Designing a minibinder for a Xenorhabdus peptidase C39 domain-containing protein

The target is a peptidase C39 domain-containing protein from Xenorhabdus.

Target sequence, possibly one domain of the protein: MSDNLLAGLVLIAGYHGVNLDSQMIKQRFCDENGNVGVTQCLLAAKKNALYARVVKKKIERLKYIQLPALILNKDKSFFILLRAEEDKFLIYDIENKNTKVIDKEKFCNIYTEELLMVSSPKSQGASML

Starting binder sequence: MEELKKEFKKVMKEFFGLSEEELEKLYKSAYEYAQEIAKKTGNYNPAFLQIVFYSRFFKLYEQ

Predicted structure:
Amino acid sequence: MSDNLLAGLVLIAGYHGVNLDSQMIKQRFCDENGNVGVTQCLLAAKKNALYARVVKKKIERLKYIQLPALILNKDKSFFILLRAEEDKFLIYDIENKNTKVIDKEKFCNIYTEELLMVSSPKSQGASML
Amino acid sequence: MEELKKEFKKVMKEFFGLSEEELEKLYKSAYEYAQEIAKKTGNYNPAFLQIVFYSRFFKLYEQ
């Protein structure tokens, strides 16, 4: 559970053709308690030639952003957002290892309006995997 | 991969309302692509392949 943010970062980095070493990241970028949070993930991404940033986006804007991205949930868990439509959202649940459809009402109850966007300079404007 | 196919069909019927025939055709193409990427990258992590699979599926769907 506590490693789901890092797991999500590794998955999205892989989507962009970047193989992140999660053990190395845990060793080198953890905080004083050994945790890898958002700040540590941003540092790790930068050191691995990835562009990562936390952005604030209202739910209505999610259909226009580059996906996949990590959504930051109110209960401090994380999902990978795969697709957003007007009233439905496709997410990958990292904890339960399954893909789910969430309607707008349920998504509003989960979503903090913040997400971690990850891209690679190599893949921006060029073909991905 | 049979469980993934069942999950995919359930999810995509719920999300897009696609017919069984449409789902099968797009599934096969996206699955083959994901397997090709796994071979090229050496990455067989099921979560990674699902992300690749769905991303490809959406590109095919929008064509």

Every structure and binding outcome described here comes from calculation, not from experiment.

1. Q: With the starting design as the current lead, how does the binder variant E14→Y/F48→L/K59→E fare? A: It is predicted to bind worse and is dropped. In the binder's first helix, Y14 still touches target V101 but lacks the backbone hydrogen bond that E14 makes to target K88. In the third helix, L48 keeps target G14 and trades L129 for L11, while position 59 makes no lasting contact in either form. Binder E7 and V11 also lose packing against target T99. No single swap can be blamed.

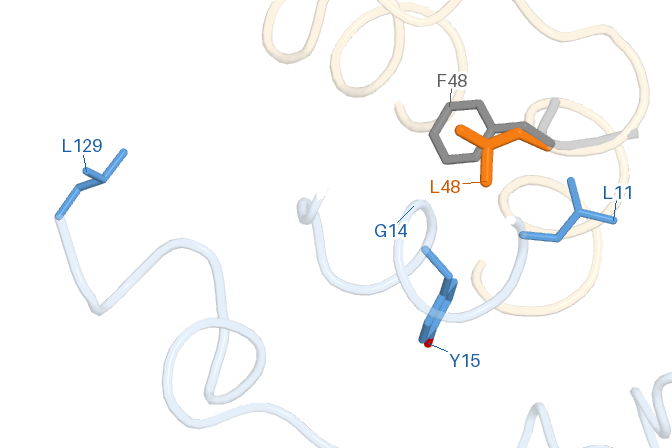
F48→L is shown near target L11, G14, Y15 and L129, with the old side chain gray, the new one orange and the target residues blue. Each close-up shows one of several predicted models, with close polar atoms joined by dashes; the text counts only contacts that most of the models share.

2. Q: What does F15→Y do on its own? A: The calculation disfavors it. Binder F15, in the first helix, lies against target R83, E85, K88, F89, L90 and V101. Tyrosine adds a hydrogen bond to E85 but loses F89, and binder M12 comes away from target L90. Accommodating the hydroxyl may disturb the packing more than the new bond repays.

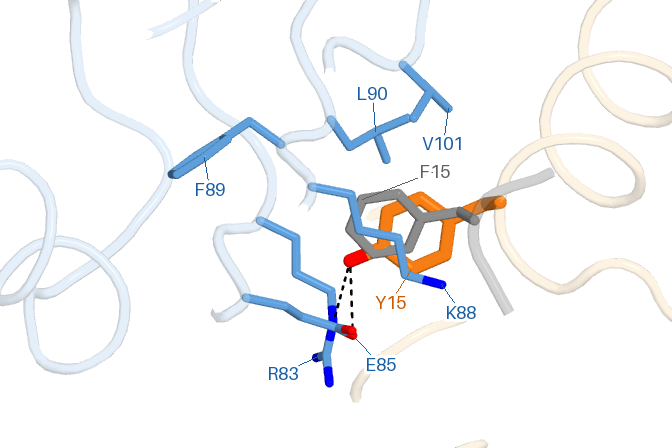
Binder F15→Y is shown with target R83, E85, K88, F89, L90 and V101.

3. Q: How does F58→T compare with the current lead? A: Predicted binding is about the same, so the lead stays. In the binder's third helix, F58 reaches target L82, R83 and L90, whereas the small threonine reaches only R83. Meanwhile, binder I51 gains target I80 and Y92, and binder E7 and Y33 lose contacts. The ring appears dispensable, perhaps because packing elsewhere compensates.

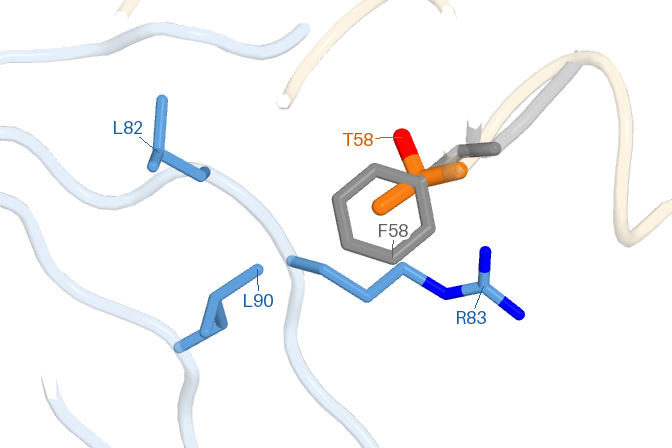
F58→T is shown beside target L82, R83 and L90.

4. Q: What is the effect of E7→D/F15→Y/F58→Y? A: These swaps are expected to reduce affinity. In the binder's first helix, E7 touches target N98 and hydrogen-bonds to the T99 backbone, but the shorter aspartate only grazes N98. Binder Y15 loses target R83, and binder Y58 loses target L82 and L90. The result agrees with F15→Y alone, though each swap's share is unknown.

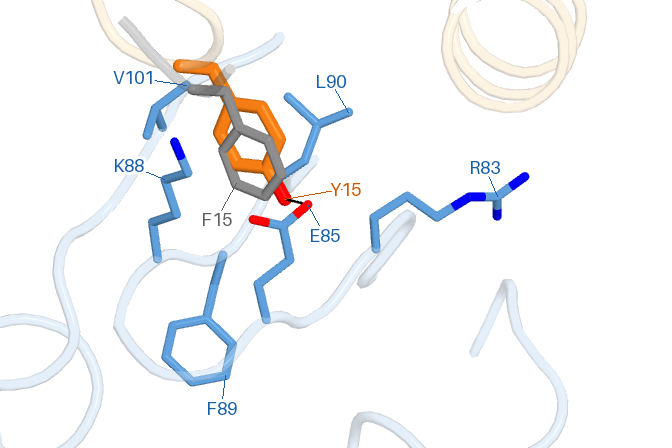
Binder F15→Y is drawn among target R83, E85, K88, F89, L90 and V101.

5. Q: What happens with F15→Q/V52→E/F58→K? A: The variant is predicted to bind far worse. The calculation cannot place it reliably on the target, so its contacts are unknown. In the current lead, F15 and F58 both cover target L90, while third-helix V52 just brushes target L129. Making all three polar or charged plausibly removes too much of the nonpolar surface that seats the binder.

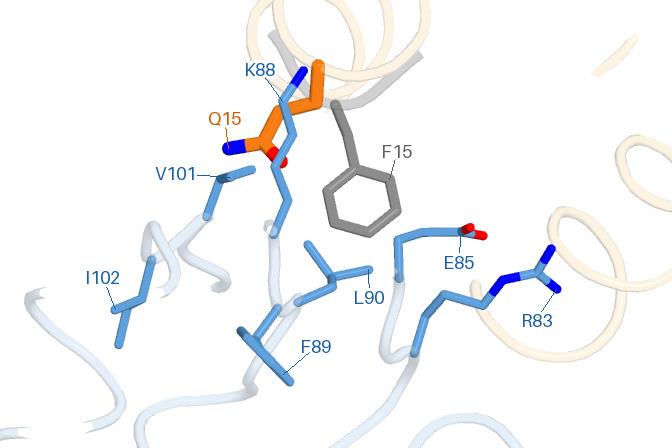
F15→Q, with the variant laid onto the earlier design's pose, is shown near target R83, E85, K88, L90 and V101.

6. Q: What does S55→M do on its own? A: It is strongly favored by the calculation, and this variant becomes the current lead. Serine, in the binder's third helix, touches only target Y15. Methionine keeps that contact and extends to target L67, P68 and L82. Its long, flexible, nonpolar side chain probably fills a hydrophobic hollow that serine leaves open. Nearby, binder Y54 takes over from Q50 in hydrogen-bonding to target T99.

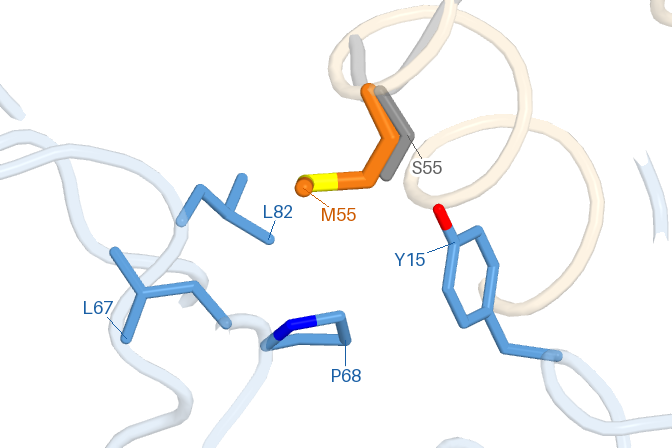
S55→M is shown with target Y15, L67, P68 and L82.

7. Q: With M55 in place, how does Y54→F fare? A: It is predicted to bind worse. This third-helix ring still rests against target L82, L90 and T99, but without a hydroxyl it cannot hydrogen-bond to T99. Binder Q50 regains its bond to that threonine, while binder F58 loses target L82. The hydroxyl may suit this boundary between nonpolar and polar surface.

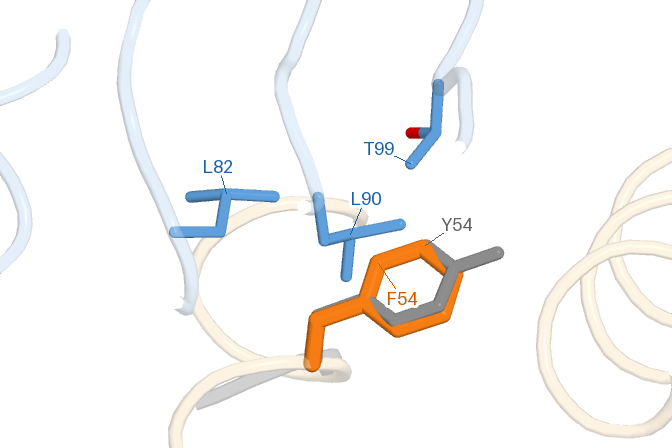
Y54→F is drawn beside target L82, L90 and T99.

8. Q: What is the effect of E7→D/F48→Y/V52→Y? A: The combination is expected to reduce affinity sharply. Both new tyrosines hydrogen-bond to the target backbone, Y48 at G14 and Y52 at G14 and Y15. However, binder positions 7 and 54 lose their bonds to target T99, and binder Y33 loses its bond to the target L129 backbone. Neighboring tyrosines might crowd this surface, but their effect cannot be separated from that of D7.

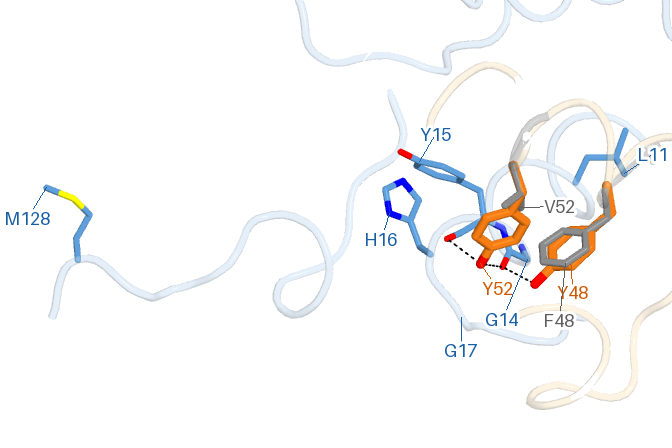
F48→Y/V52→Y is shown near target L11, G14, Y15, H16, G17 and M128.

9. Q: How does T41→I compare with the current lead? A: The calculation disfavors it. In the binder's second helix, threonine only skims target M128, and the more hydrophobic isoleucine makes similarly faint contact with target G14, N19 and M128. Farther away, binder Y54 loses its bond to target T99 and binder F58 leaves target L82. The local contacts offer no clear explanation.

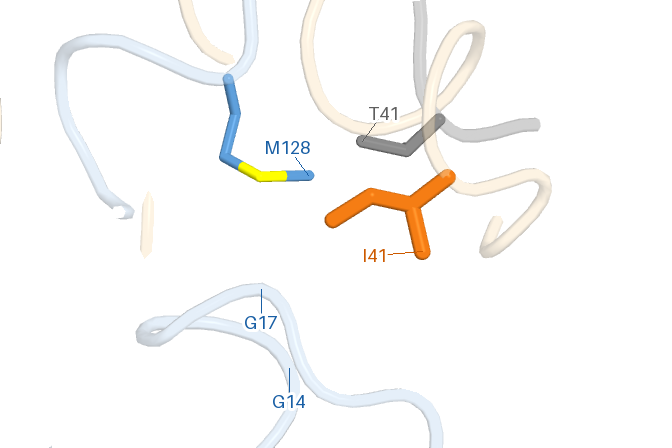
T41→I is shown with target G14, G17 and M128.

10. Q: What happens with A47→L/Y54→F? A: Predicted binding is much worse. Binder A47, early in the third helix, sits against target L11 and Y92. Leucine keeps both and reaches target K97, but binder Q50 loses Y92, and F54 again cannot hydrogen-bond to target T99. Because the penalty exceeds that of Y54→F alone on the same lead, leucine probably adds its own cost, perhaps through excess bulk.

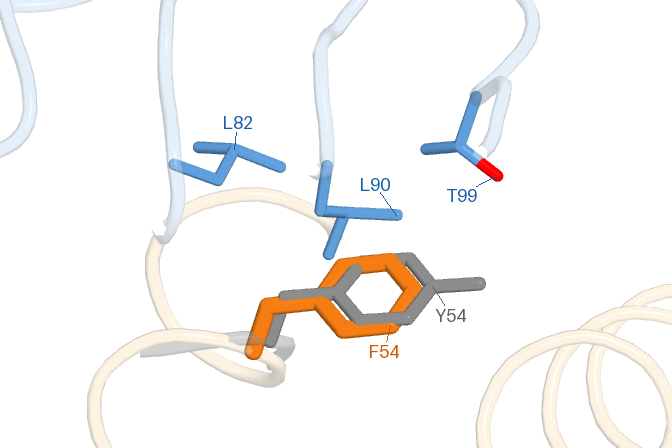
Y54→F is shown next to target L82, L90 and T99.

11. Q: What does F58→Y do on its own? A: It is expected to reduce affinity. Tyrosine keeps target R83 and hydrogen-bonds to target E85, but leaves L82 and L90. Binder E7 and Y54 also lose their bonds to target T99. Threonine gives up the same leucines without penalty in the starting design, so the cost here may come from fitting a large ring with a polar tip.

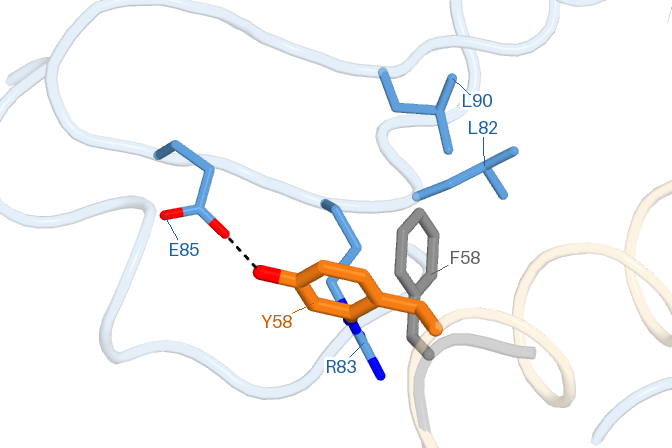
F58→Y is drawn with target L82, R83, E85 and L90.

12. Q: How does E7→D/I51→V fare? A: This pair is disfavored by the calculation. Binder I51, in the third helix, spans target L11 and L82, whereas the smaller valine keeps only L82. Aspartate at binder position 7 again misses the target T99 backbone. Shorter reach at either site could explain the result, and new hydrogen bonds to the target's C-terminal tail apparently do not compensate.

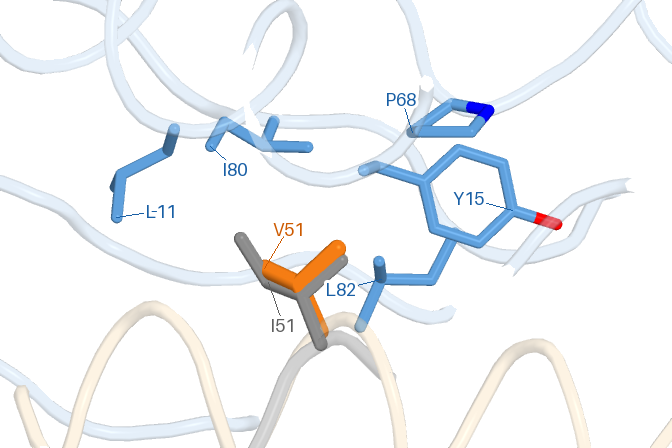
I51→V is shown among target L11, Y15, P68, I80 and L82.

13. Q: What is the effect of I37→Y/T41→I/F58→T? A: The variant is predicted to bind better, and all three swaps join M55 in the current lead. In the second helix, binder position 37 exchanges contact with target M128 for packing against target Y15 and a hydrogen bond to its backbone. Binder I41 meets target G17 and bonds through its own backbone to N19, while T58 keeps only target R83. Alone, T41→I is disfavored, and F58→T is neutral in the starting design. That points to Y37 or to cooperation among the swaps, but no variant isolates Y37.

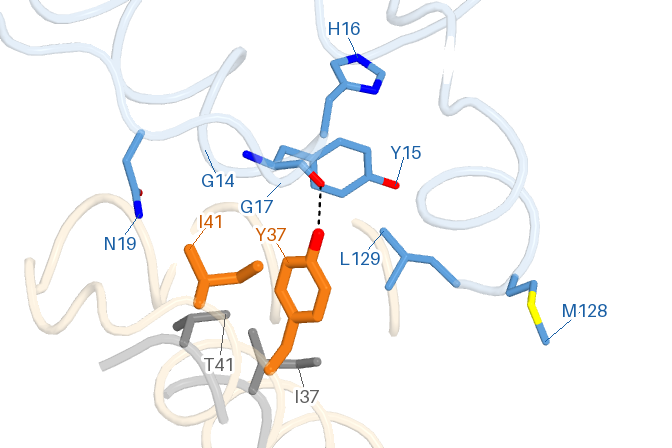
I37→Y/T41→I is shown near target G14, Y15, G17, N19 and M128.

14. Q: What happens with I41→F/Y54→W/K59→M? A: The calculation strongly disfavors it. Binder F41 preserves the contacts with target G17 and N19. W54 keeps target L82, L90 and T99 and adds a hydrogen bond to T99, so that bond is no guarantee of a gain. Binder position 59 loses target L129, and binder M12 loses target L90. These modest changes explain the large penalty poorly, although strain from the bigger rings is possible.

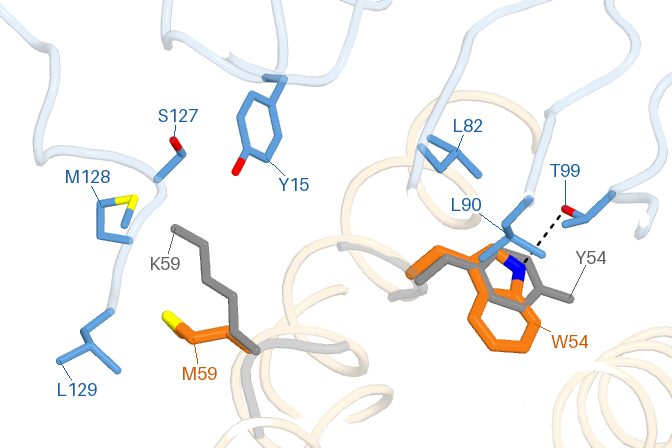
Y54→W/K59→M is drawn with target Y15, L82, L90, T99 and L129.

15. Q: How does F48→L/E62→D compare with the current lead? A: It is expected to enhance affinity, and both swaps are carried forward. Binder L48 keeps target G14 and Y15 and adds L11, suggesting that a branched side chain fits this helix well. At the end of the binder's third helix, D62 retains the salt bridge to target R83 with less packing. Binder N43, V52 and R56 gain target N19, A126 and L129, respectively. Neither swap earns sole credit, and F48→L also appears in the disfavored first variant.

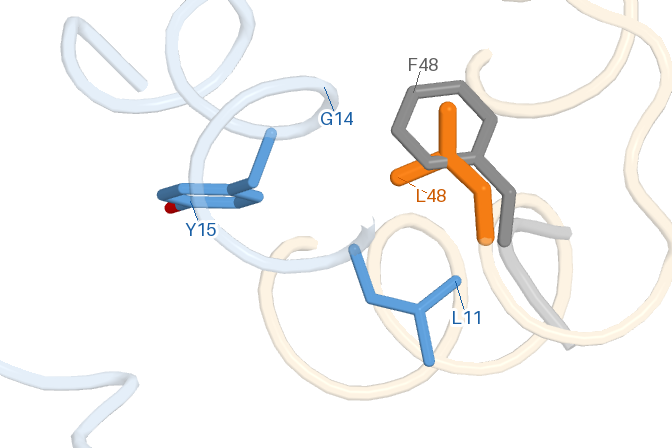
F48→L is shown beside target L11, G14 and Y15.

16. Q: How does Y37→K/Q50→E/K59→E fare? A: Predicted affinity is essentially unchanged, and the current lead stays. There, binder Y37 hydrogen-bonds to the target backbone at G14, Y15, G17 and A126, but lysine keeps only the Y15 bond. Binder position 59 also lets go of target L129. In the third helix, E50 turns glutamine's faint contacts into packing against target Y92 and hydrogen bonds with T99. These gains and losses may cancel.

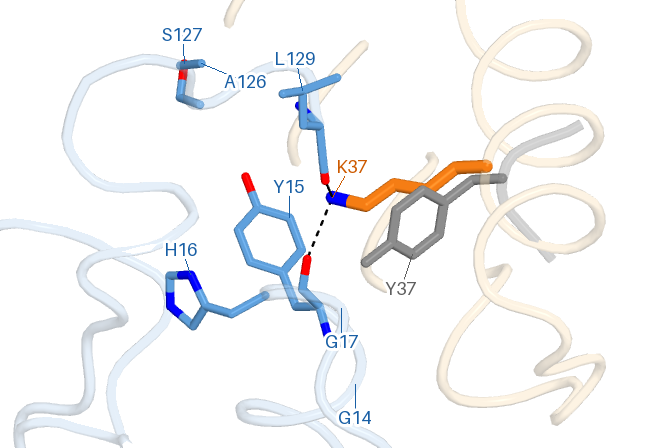
Y37→K is shown near target G14, Y15, G17, A126 and L129.

17. Q: What is the effect of E7→N/K59→E? A: The calculation shows no clear preference, so neither swap is kept. Binder E7 only brushes target N98 and T99 in the current lead, whereas asparagine hydrogen-bonds to the T99 backbone. E59 gives up lysine's packing and hydrogen bond with target L129, but binder Y37 and K40 gain contact with that residue. The target's tail seems able to change partners at little cost.

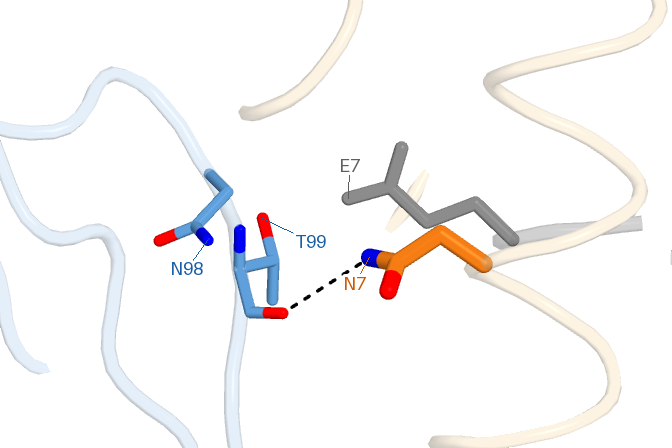
E7→N is drawn with target N98 and T99.

18. Q: What happens with E14→W/Y37→W/M55→F? A: The variant is predicted to bind far worse. Binder W14 still touches target V101, and F55 meets the same target residues as methionine. W37 lies against target G14, A126 and L129 but makes none of tyrosine's bonds to the backbone, and binder I41 loses its bond to target N19. Losing this polar network is a plausible cause, as is crowding by a rigid ring at position 55.

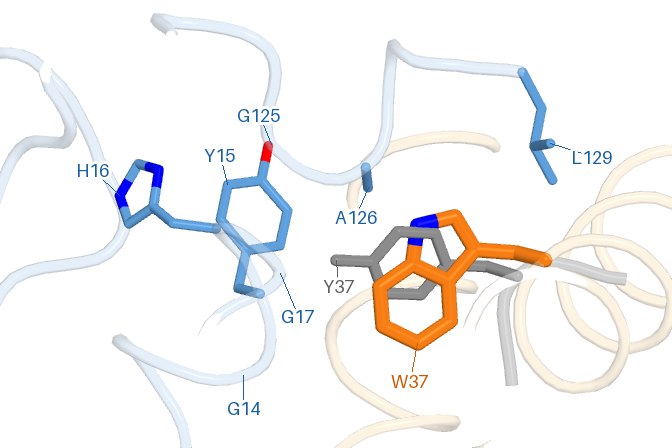
Y37→W is shown among target G14, Y15, G17, G125, A126 and L129.

The best design overall is variant 15, which carries I37→Y/T41→I/F48→L/S55→M/F58→T/E62→D. It has a confidently modelled interface and is predicted to bind far better than the starting design.

Final binder sequence: MEELKKEFKKVMKEFFGLSEEELEKLYKSAYEYAQEYAKKIGNYNPALLQIVFYMRFTKLYDQ

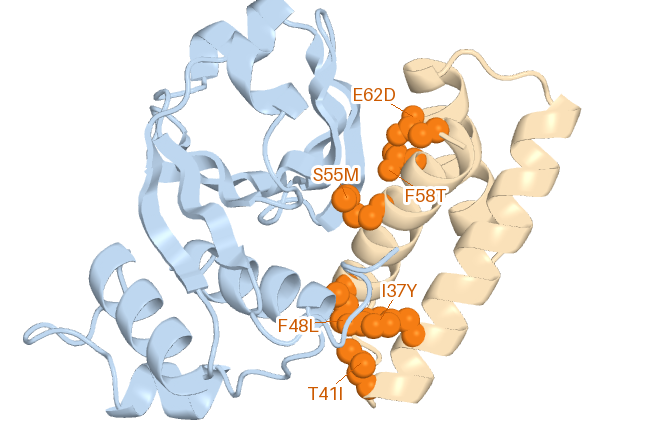
The whole final complex is shown with the target pale blue, the binder pale orange and the side chains that differ from the start as orange spheres.

The predictions favor a closely fitted nonpolar face on the binder's third helix. The clearest gain is methionine at 55, reaching target Y15, L67, P68 and L82. Around it, a small A47 and branched L48 and I51 cover target L11, while binder Y54 and first-helix F15 both meet target L90. Single swaps favor phenylalanine over tyrosine at binder position 15, and the reverse at 54.

At the edges, the favored design has Y37 hydrogen-bonding to the target backbone, the I41 backbone and N43 bonding to target N19, and an acidic residue at 62 paired with target R83. The swaps at 37, 41, 48 and 62 are supported only in combination. Binder position 58 tolerates threonine, and contacts with the target's tail appear exchangeable.

The calculations argue against tyrosine at binder position 58 and against making 15, 52 and 58 polar together. Variants with leucine at 47, paired tyrosines at 48 and 52, tryptophan at 37 or 54, or aspartate at 7 are also disfavored, though each carries other swaps too. An added hydrogen bond or a larger side chain does not by itself improve predicted binding, so each is best judged alongside the packing it may disturb.